Nanobody substitutions against a RelE/ParE family toxin

A methionine lies among the hydrophobic strand residues of this site, beside a loop running through serine, proline and arginine. The target is a type II toxin-antitoxin system RelE/ParE family toxin from Streptosporangiales, and the binder is a 124-residue nanobody.

Target sequence: MYAVHVGSEVAEAQIDDLSDPEVDVLLEIYEVLRLTPGNGRMLSPRGNMYVWDYKGISVTYILLAEQGEVAVLRVDRFPV

Starting nanobody: QVQLVESGGGMVQPGGSLRLSCAASGFTFSDYEMAWVRRAPGKGPEWVSTIDPSGDGTYYADSVKGRFTISRDNAKNTLYLQMNSLKPEDTALYYCARYAVDGDGIDIFDDFYWGQGTQVTVSS

Here is the predicted structure of the unmutated complex.
Amino acid sequence: MYAVHVGSEVAEAQIDDLSDPEVDVLLEIYEVLRLTPGNGRMLSPRGNMYVWDYKGISVTYILLAEQGEVAVLRVDRFPV
Amino acid sequence: QVQLVESGGGMVQPGGSLRLSCAASGFTFSDYEMAWVRRAPGKGPEWVSTIDPSGDGTYYADSVKGRFTISRDNAKNTLYLQMNSLKPEDTALYYCARYAVDGDGIDIFDDFYWGQGTQVTVSS
Repeated sequence: MYAVHVGSEVAEAQIDDLSDPEVDVLLEIYEVLRLTPGNGRMLSPRGNMYVWDYKGISVTYILLAEQGEVAVLRVDRFPV
Repeated sequence: QVQLVESGGGMVQPGGSLRLSCAASGFTFSDYEMAWVRRAPGKGPEWVSTIDPSGDGTYYADSVKGRFTISRDNAKNTLYLQMNSLKPEDTALYYCARYAVDGDGIDIFDDFYWGQGTQVTVSS
């Protein structure tokens, strides 16, 4: 299991702006990131920055595999 | 404060070309790895291309290799993306991104930043 942390002030502000239903979606994404964060879509050639998309929410994160941690960098909306 | 301002987007036909620009300010541009990231309608962010701080190392997603060329002018604090042979699948909002560097570990995650984006629409 991975520890999921909010790793940036940008992400904190984005999360603060979410509606209650959008927070519920984010929490479902966090459950996936705790279990299988390596299954995300790669966002960089260095191979440690990923995106998870679900129900109109995109979470951009860094996978710190040796530490067993996930650092959330952005939480974005997109139209579904 | 960090600012990344994208421009050069527009509407083109399939097979057309566009050149995107990104004006950077509020940080030492030549110290940072820079990237282009895009968001197609109804999708999350997709990595397009990355360039090393010096401009010597360039990297591309398979979907754009051979068609797109990333470059930078460190004297002008500007990032570029030359897009050729455009396809409808390239339709997206294109963001200029300053990537988090693997530095001293403190505040490294707050170094990641995107601009507001410039729209590229490829339709017949």

All structures and outcomes are computed, with each substitution's effect inferred from a predicted complex rather than measured. Numbering is sequential along each chain and follows no antibody scheme. Each design is made from, and compared with, the best nanobody so far, called the reference. Substitutions lie in the binder's CDR3 unless noted.

1. Q: Binder F109 rests against target I62, A71 and L73. After F109P, how well does the nanobody bind? A: Probably about as well as before. Proline only grazes target L73, while binder F112 picks up target L43 and T60, which may offset the missing ring. The starting design remains the reference.

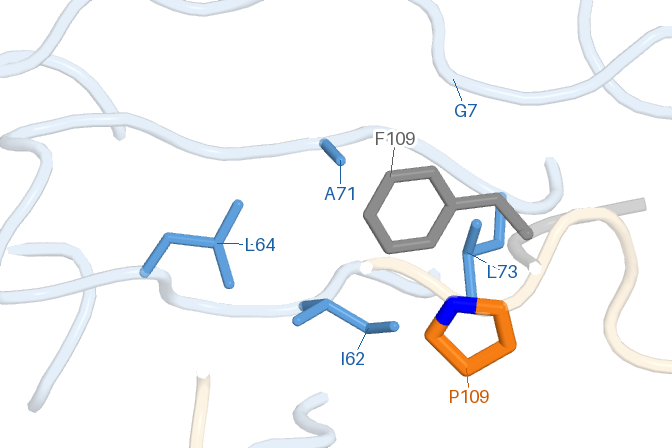
F109P, with the old side chain gray, the new one orange, and target G7, I62, L64, A71 and L73 blue. Each close-up shows one of several predicted models, with close polar atoms joined by dashes; the description keeps to bonds found in a majority of the models.

2. Q: Binder A100 has no consistent contact with the target. Is A100Q a gain, a loss or neutral for binding? A: A predicted loss. No reliable binding arrangement emerges, so contacts cannot explain it, though a polar amide may be ill suited here.

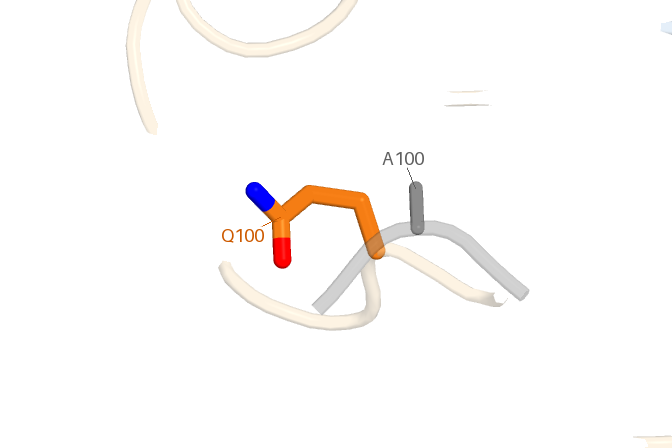
A100Q, with no target residue near enough to be drawn.

3. Q: Binder D110 hydrogen-bonds to the backbone of target E9, near that residue's negative charge, and binder F112 lies against target M49, L73 and R74. Do D110L and F112K together make the binder stickier? A: No, it is predicted to be less sticky, and its placement becomes uncertain. Removing a hydrogen bond or putting a charge on a hydrophobic patch could each be responsible.

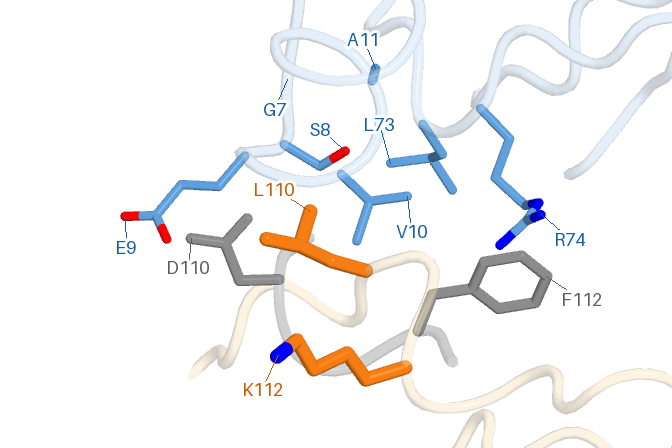
D110L and F112K laid onto the earlier pose, near target E9, V10, L73 and R74.

4. Q: Is binding preserved, improved or reduced when A100F replaces the alanine that makes no lasting target contact? A: Improved, in the prediction. The ring reaches target M49 and I62, probably covering hydrophobic surface that alanine is too short to meet. A100F enters the reference.

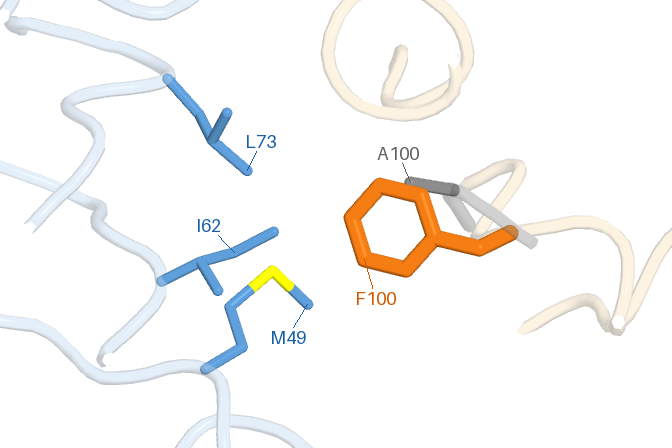
A100F beside target M49, I62 and L73.

5. Q: Binder Y99 hydrogen-bonds to the backbone of target L43 and leans on target S44 and M49. In your view, does Y99K make the binder stick better? A: No, predicted binding is far worse, with no dependable model of the complex. Lysine probably cannot reproduce a flat ring that both packs and positions a hydroxyl.

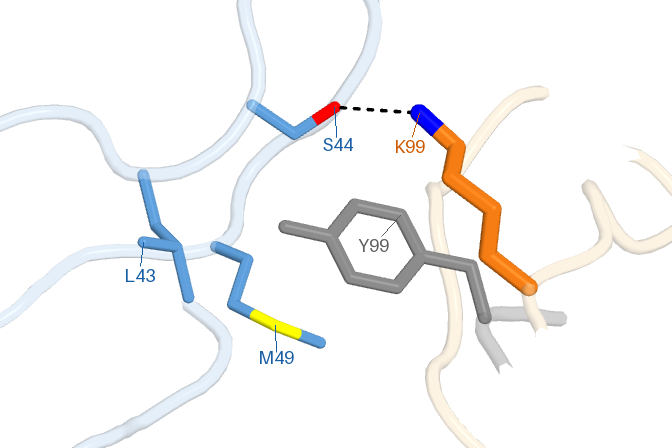
Y99K beside target L43, S44 and M49.

6. Q: Binder F112 now covers target M49, T60, L73 and R74. After F112T, how well does the nanobody bind? A: Probably far less well. The binder cannot be placed with confidence, and threonine is likely too small and polar for this patch.

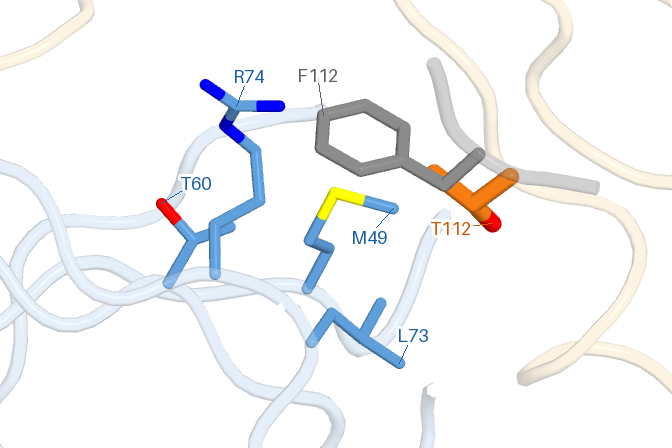
F112T beside target M49, T60, L73 and R74.

7. Q: Binder F100 contacts target M49 and I62. Would you label F100E a gain, a loss or neutral? A: A large predicted loss, leaving no clear binding mode. Glutamate removes the ring and would bring a charge against nonpolar side chains, where shedding water is probably costly.

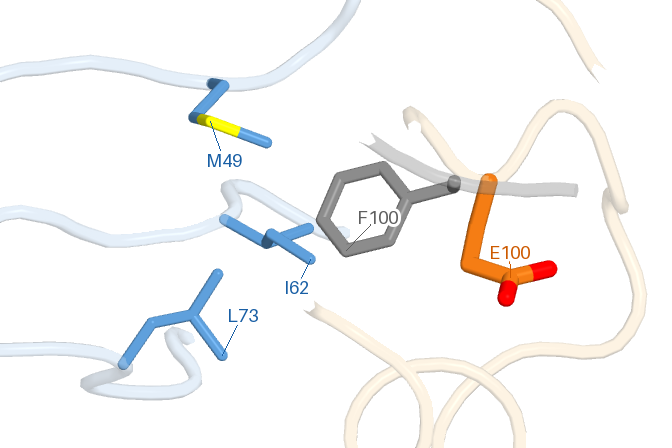
F100E beside target M49, I62 and L73.

8. Q: Does F112L, replacing the ring that meets target M49, T60, L73 and R74, make the binder stickier? A: Yes, it is predicted to be far stickier. Leucine keeps those partners and adds a backbone hydrogen bond to target R74. Binder D111 gains a hydrogen bond to the target E9 backbone, binder P45 meets target S58, and binder R39 trades its salt bridge with target D76 for packing against target F78. A smaller hydrophobic side chain may let the whole interface settle closer. F112L joins A100F in the reference.

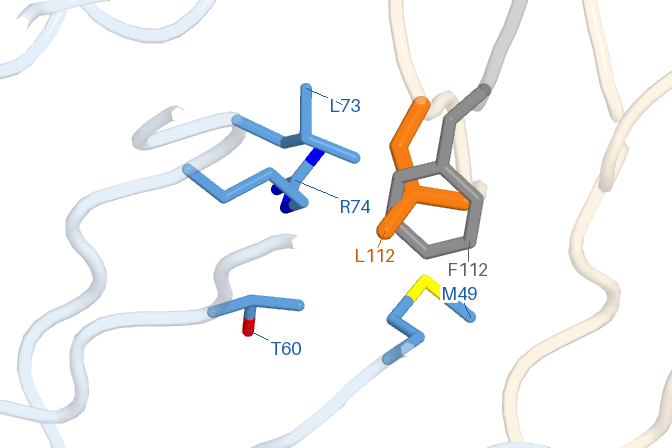
F112L beside target M49, T60, L73 and R74.

9. Q: Binder Y99 still bonds to the target L43 backbone and touches target S44 and M49. Is binding preserved, improved or reduced following Y99I? A: Greatly reduced, as modelled. Isoleucine merely brushes target M49. Binder V37 gains target L43 and binder D111 gains target S8, while binder P45 loses target S58. Hydrophobicity alone apparently cannot replace tyrosine's reach and hydrogen bond.

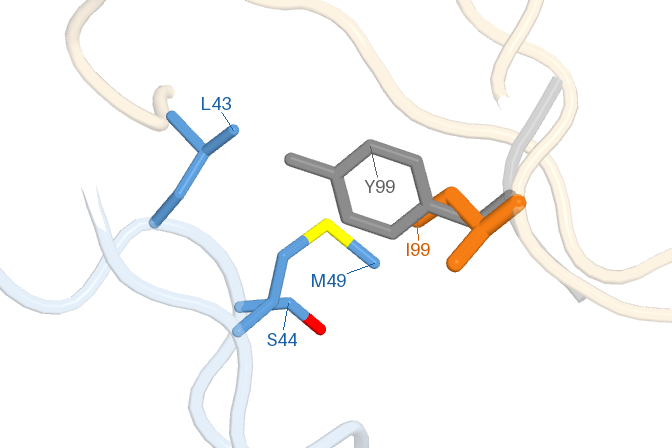
Y99I beside target L43, S44 and M49.

10. Q: Y99D replaces the same tyrosine at target L43, S44 and M49. Would you expect the binder to stick better? A: No, computed binding is much worse, and no trustworthy arrangement emerges. Aspartate is probably too short, and its carboxylate cannot donate a hydrogen bond as a hydroxyl can.

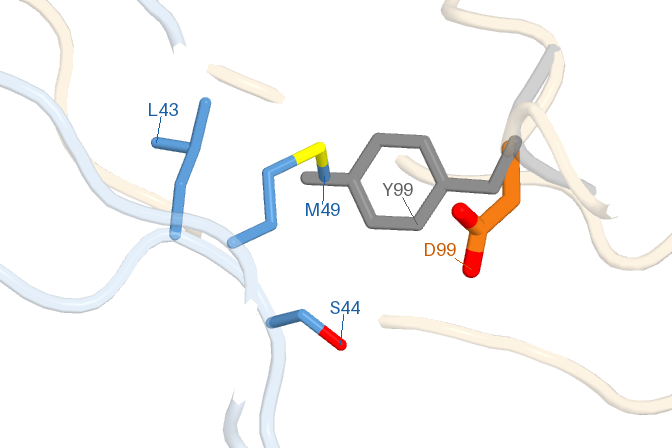
Y99D laid onto the earlier pose, beside target L43, S44 and M49.

11. Q: Binder Y113 sits against target V10. After Y113V, how well does the nanobody bind? A: Probably about as well as before. Valine only skims target R74, suggesting that the V10 contact contributes little. The reference keeps Y113.

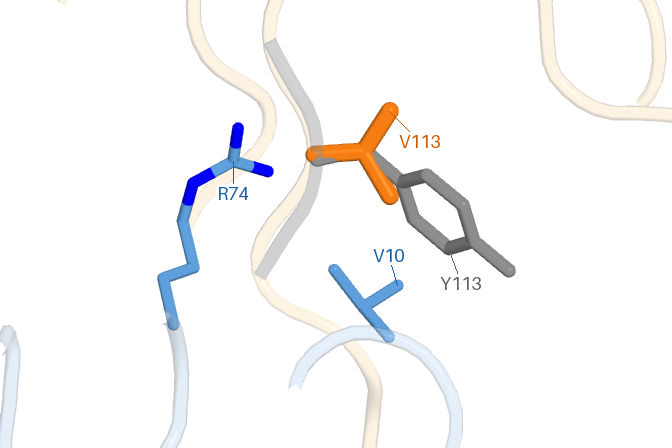
Y113V beside target V10 and R74.

12. Q: Binder D111 touches target V10 and hydrogen-bonds to the backbone of target E9, close to its like charge. Is D111M a gain, a loss or neutral? A: A large predicted loss. Methionine finds no stable partner. Binder R39 loses target F78, binder P45 loses target S58, and binder L112 loses its backbone bond to target R74. Aspartate's hydrogen bond may steady the wider interface, outweighing any repulsion.

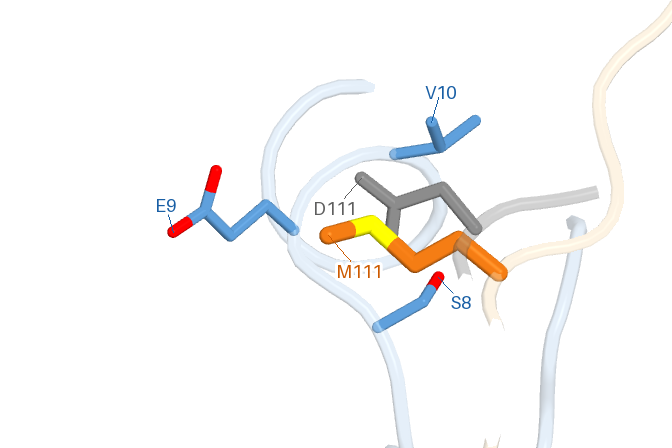
D111M beside target S8, E9 and V10.

13. Q: Binder L112 nestles among target M49, T60, L73 and R74, with a backbone bond to the last. Does L112I make the binder stickier? A: No, it is expected to be less sticky. Isoleucine retains everything except the contact with target T60. Branching nearer the backbone probably fits this patch less well.

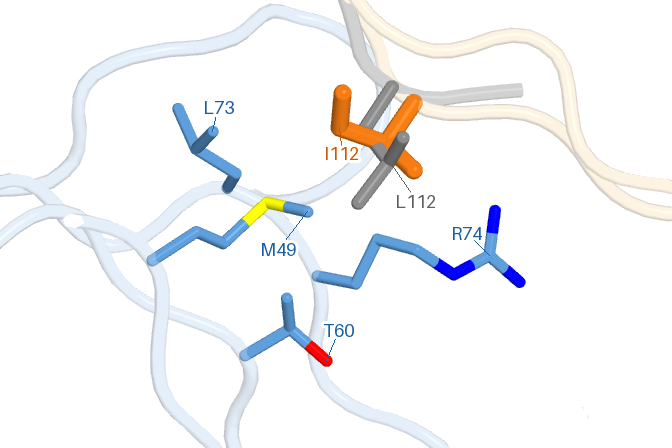
L112I beside target M49, T60, L73 and R74.

14. Q: Binder F100 now lies across target M49, I62 and L73. Is binding preserved, improved or reduced following F100L? A: Reduced, in the prediction. Leucine scarcely reaches target I62, and binder L112 loses target M49. Spanning this surface from position 100 seems to take a larger hydrophobic group.

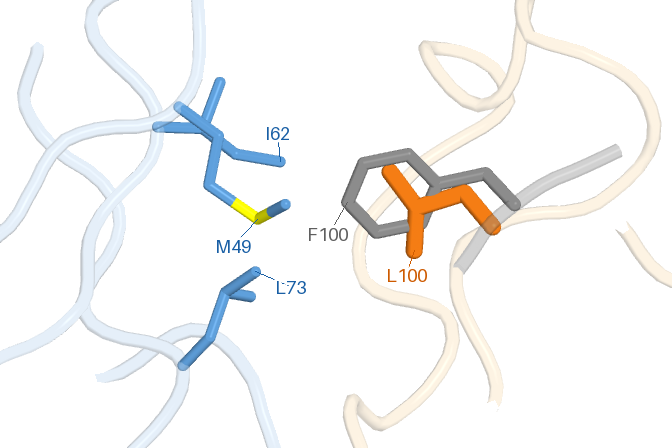
F100L beside target M49, I62 and L73.

15. Q: D111T replaces the aspartate that bonds to the target E9 backbone and touches target V10. Do you think the binder sticks better? A: No, predicted binding is far worse. Threonine keeps V10 but hydrogen-bonds to target S8 instead. Binder I106 gains target I62, and binder P45 loses target S58. As with methionine, losing the E9 backbone bond is a plausible cause.

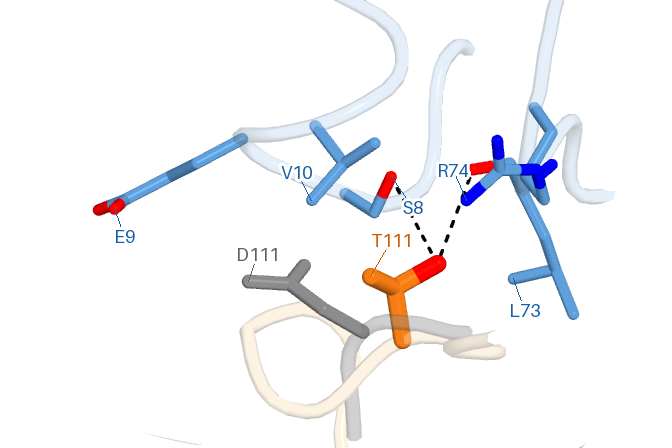
D111T beside target S8, E9, V10, L73 and R74.

16. Q: Binder D52, in CDR2, has no persistent target contact, and binder D107 hydrogen-bonds to target N48. After D52E and D107W, how well does the nanobody bind? A: Probably better than before. E52 just grazes target R46. W107 makes a backbone hydrogen bond to target N48 and covers target M49, I62 and L73, which binder F100 gives up. The broad indole may suit that patch better, but neither substitution is tested alone. Both enter the reference.

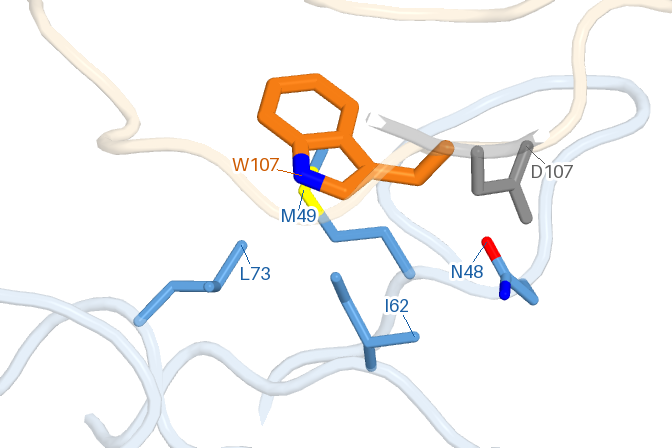
D107W, with the old binder laid onto the new pose, beside target N48, M49, I62 and L73.

17. Q: Binder G105 lightly touches target S44, R46 and G47. Would you label G105L a gain, a loss or neutral? A: A predicted loss. Leucine makes only glancing contact with target Q67, and binder W107 loses its backbone bond to target N48. Glycine may permit a loop shape that a bulky residue disturbs.

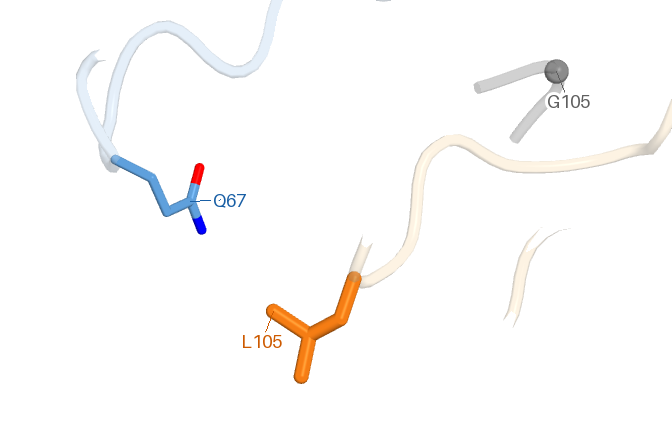
G105L, with the old binder laid onto the new pose, beside target Q67.

18. Q: Binder Y99 retains its bond to the target L43 backbone and its contacts with target S44 and M49. Does Y99S make the binder stickier? A: No, it is predicted to be far less sticky, with no convincing placement. Serine has a hydroxyl, but without the ring it probably cannot reach the same partners.

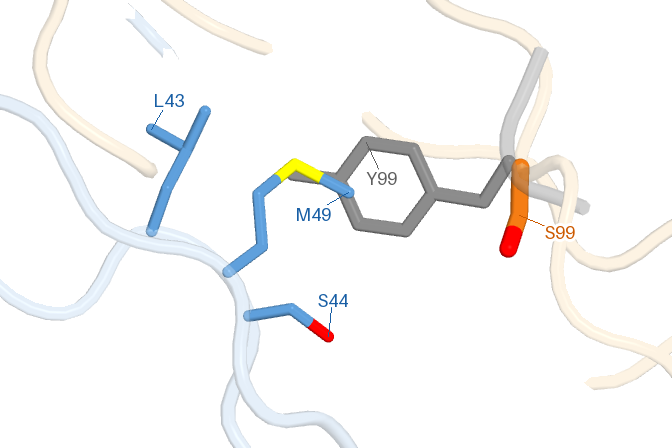
Y99S beside target L43, S44 and M49.

The best overall is design 16, which carries D52E, A100F, D107W and F112L. It is predicted to bind far better than the start, and its interface is modelled with confidence.

Final sequence: QVQLVESGGGMVQPGGSLRLSCAASGFTFSDYEMAWVRRAPGKGPEWVSTIEPSGDGTYYADSVKGRFTISRDNAKNTLYLQMNSLKPEDTALYYCARYFVDGDGIWIFDDLYWGQGTQVTVSS

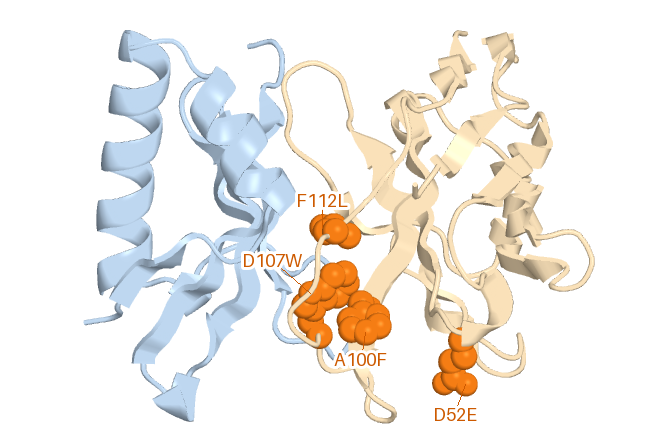
The whole final complex, with the target pale blue, the binder pale orange, and side chains that differ from the start as orange spheres.

The predictions favor a binder that covers the target's hydrophobic strands and hydrogen-bonds to the backbone nearby. Target M49, I62 and L73 suit a large aromatic side chain, supplied by binder F100 or, in the final design, W107. Binder position 112 does best with leucine, against target M49, L73 and R74. Position 99 favors tyrosine, reaching the target L43 backbone, and position 111 favors aspartate, reaching the target E9 backbone despite the neighboring charge. Binder framework residues P45, W47 and W114 add packing, though alternatives there are untested, while positions 109 and 113 each tolerate the one substitution tried.

The predictions argue against glutamine or glutamate at binder position 100, side chains that branch next to the backbone at 112, and bulk in place of G105. They also disfavor every replacement tried for binder Y99 and D111, including those that can still form a hydrogen bond.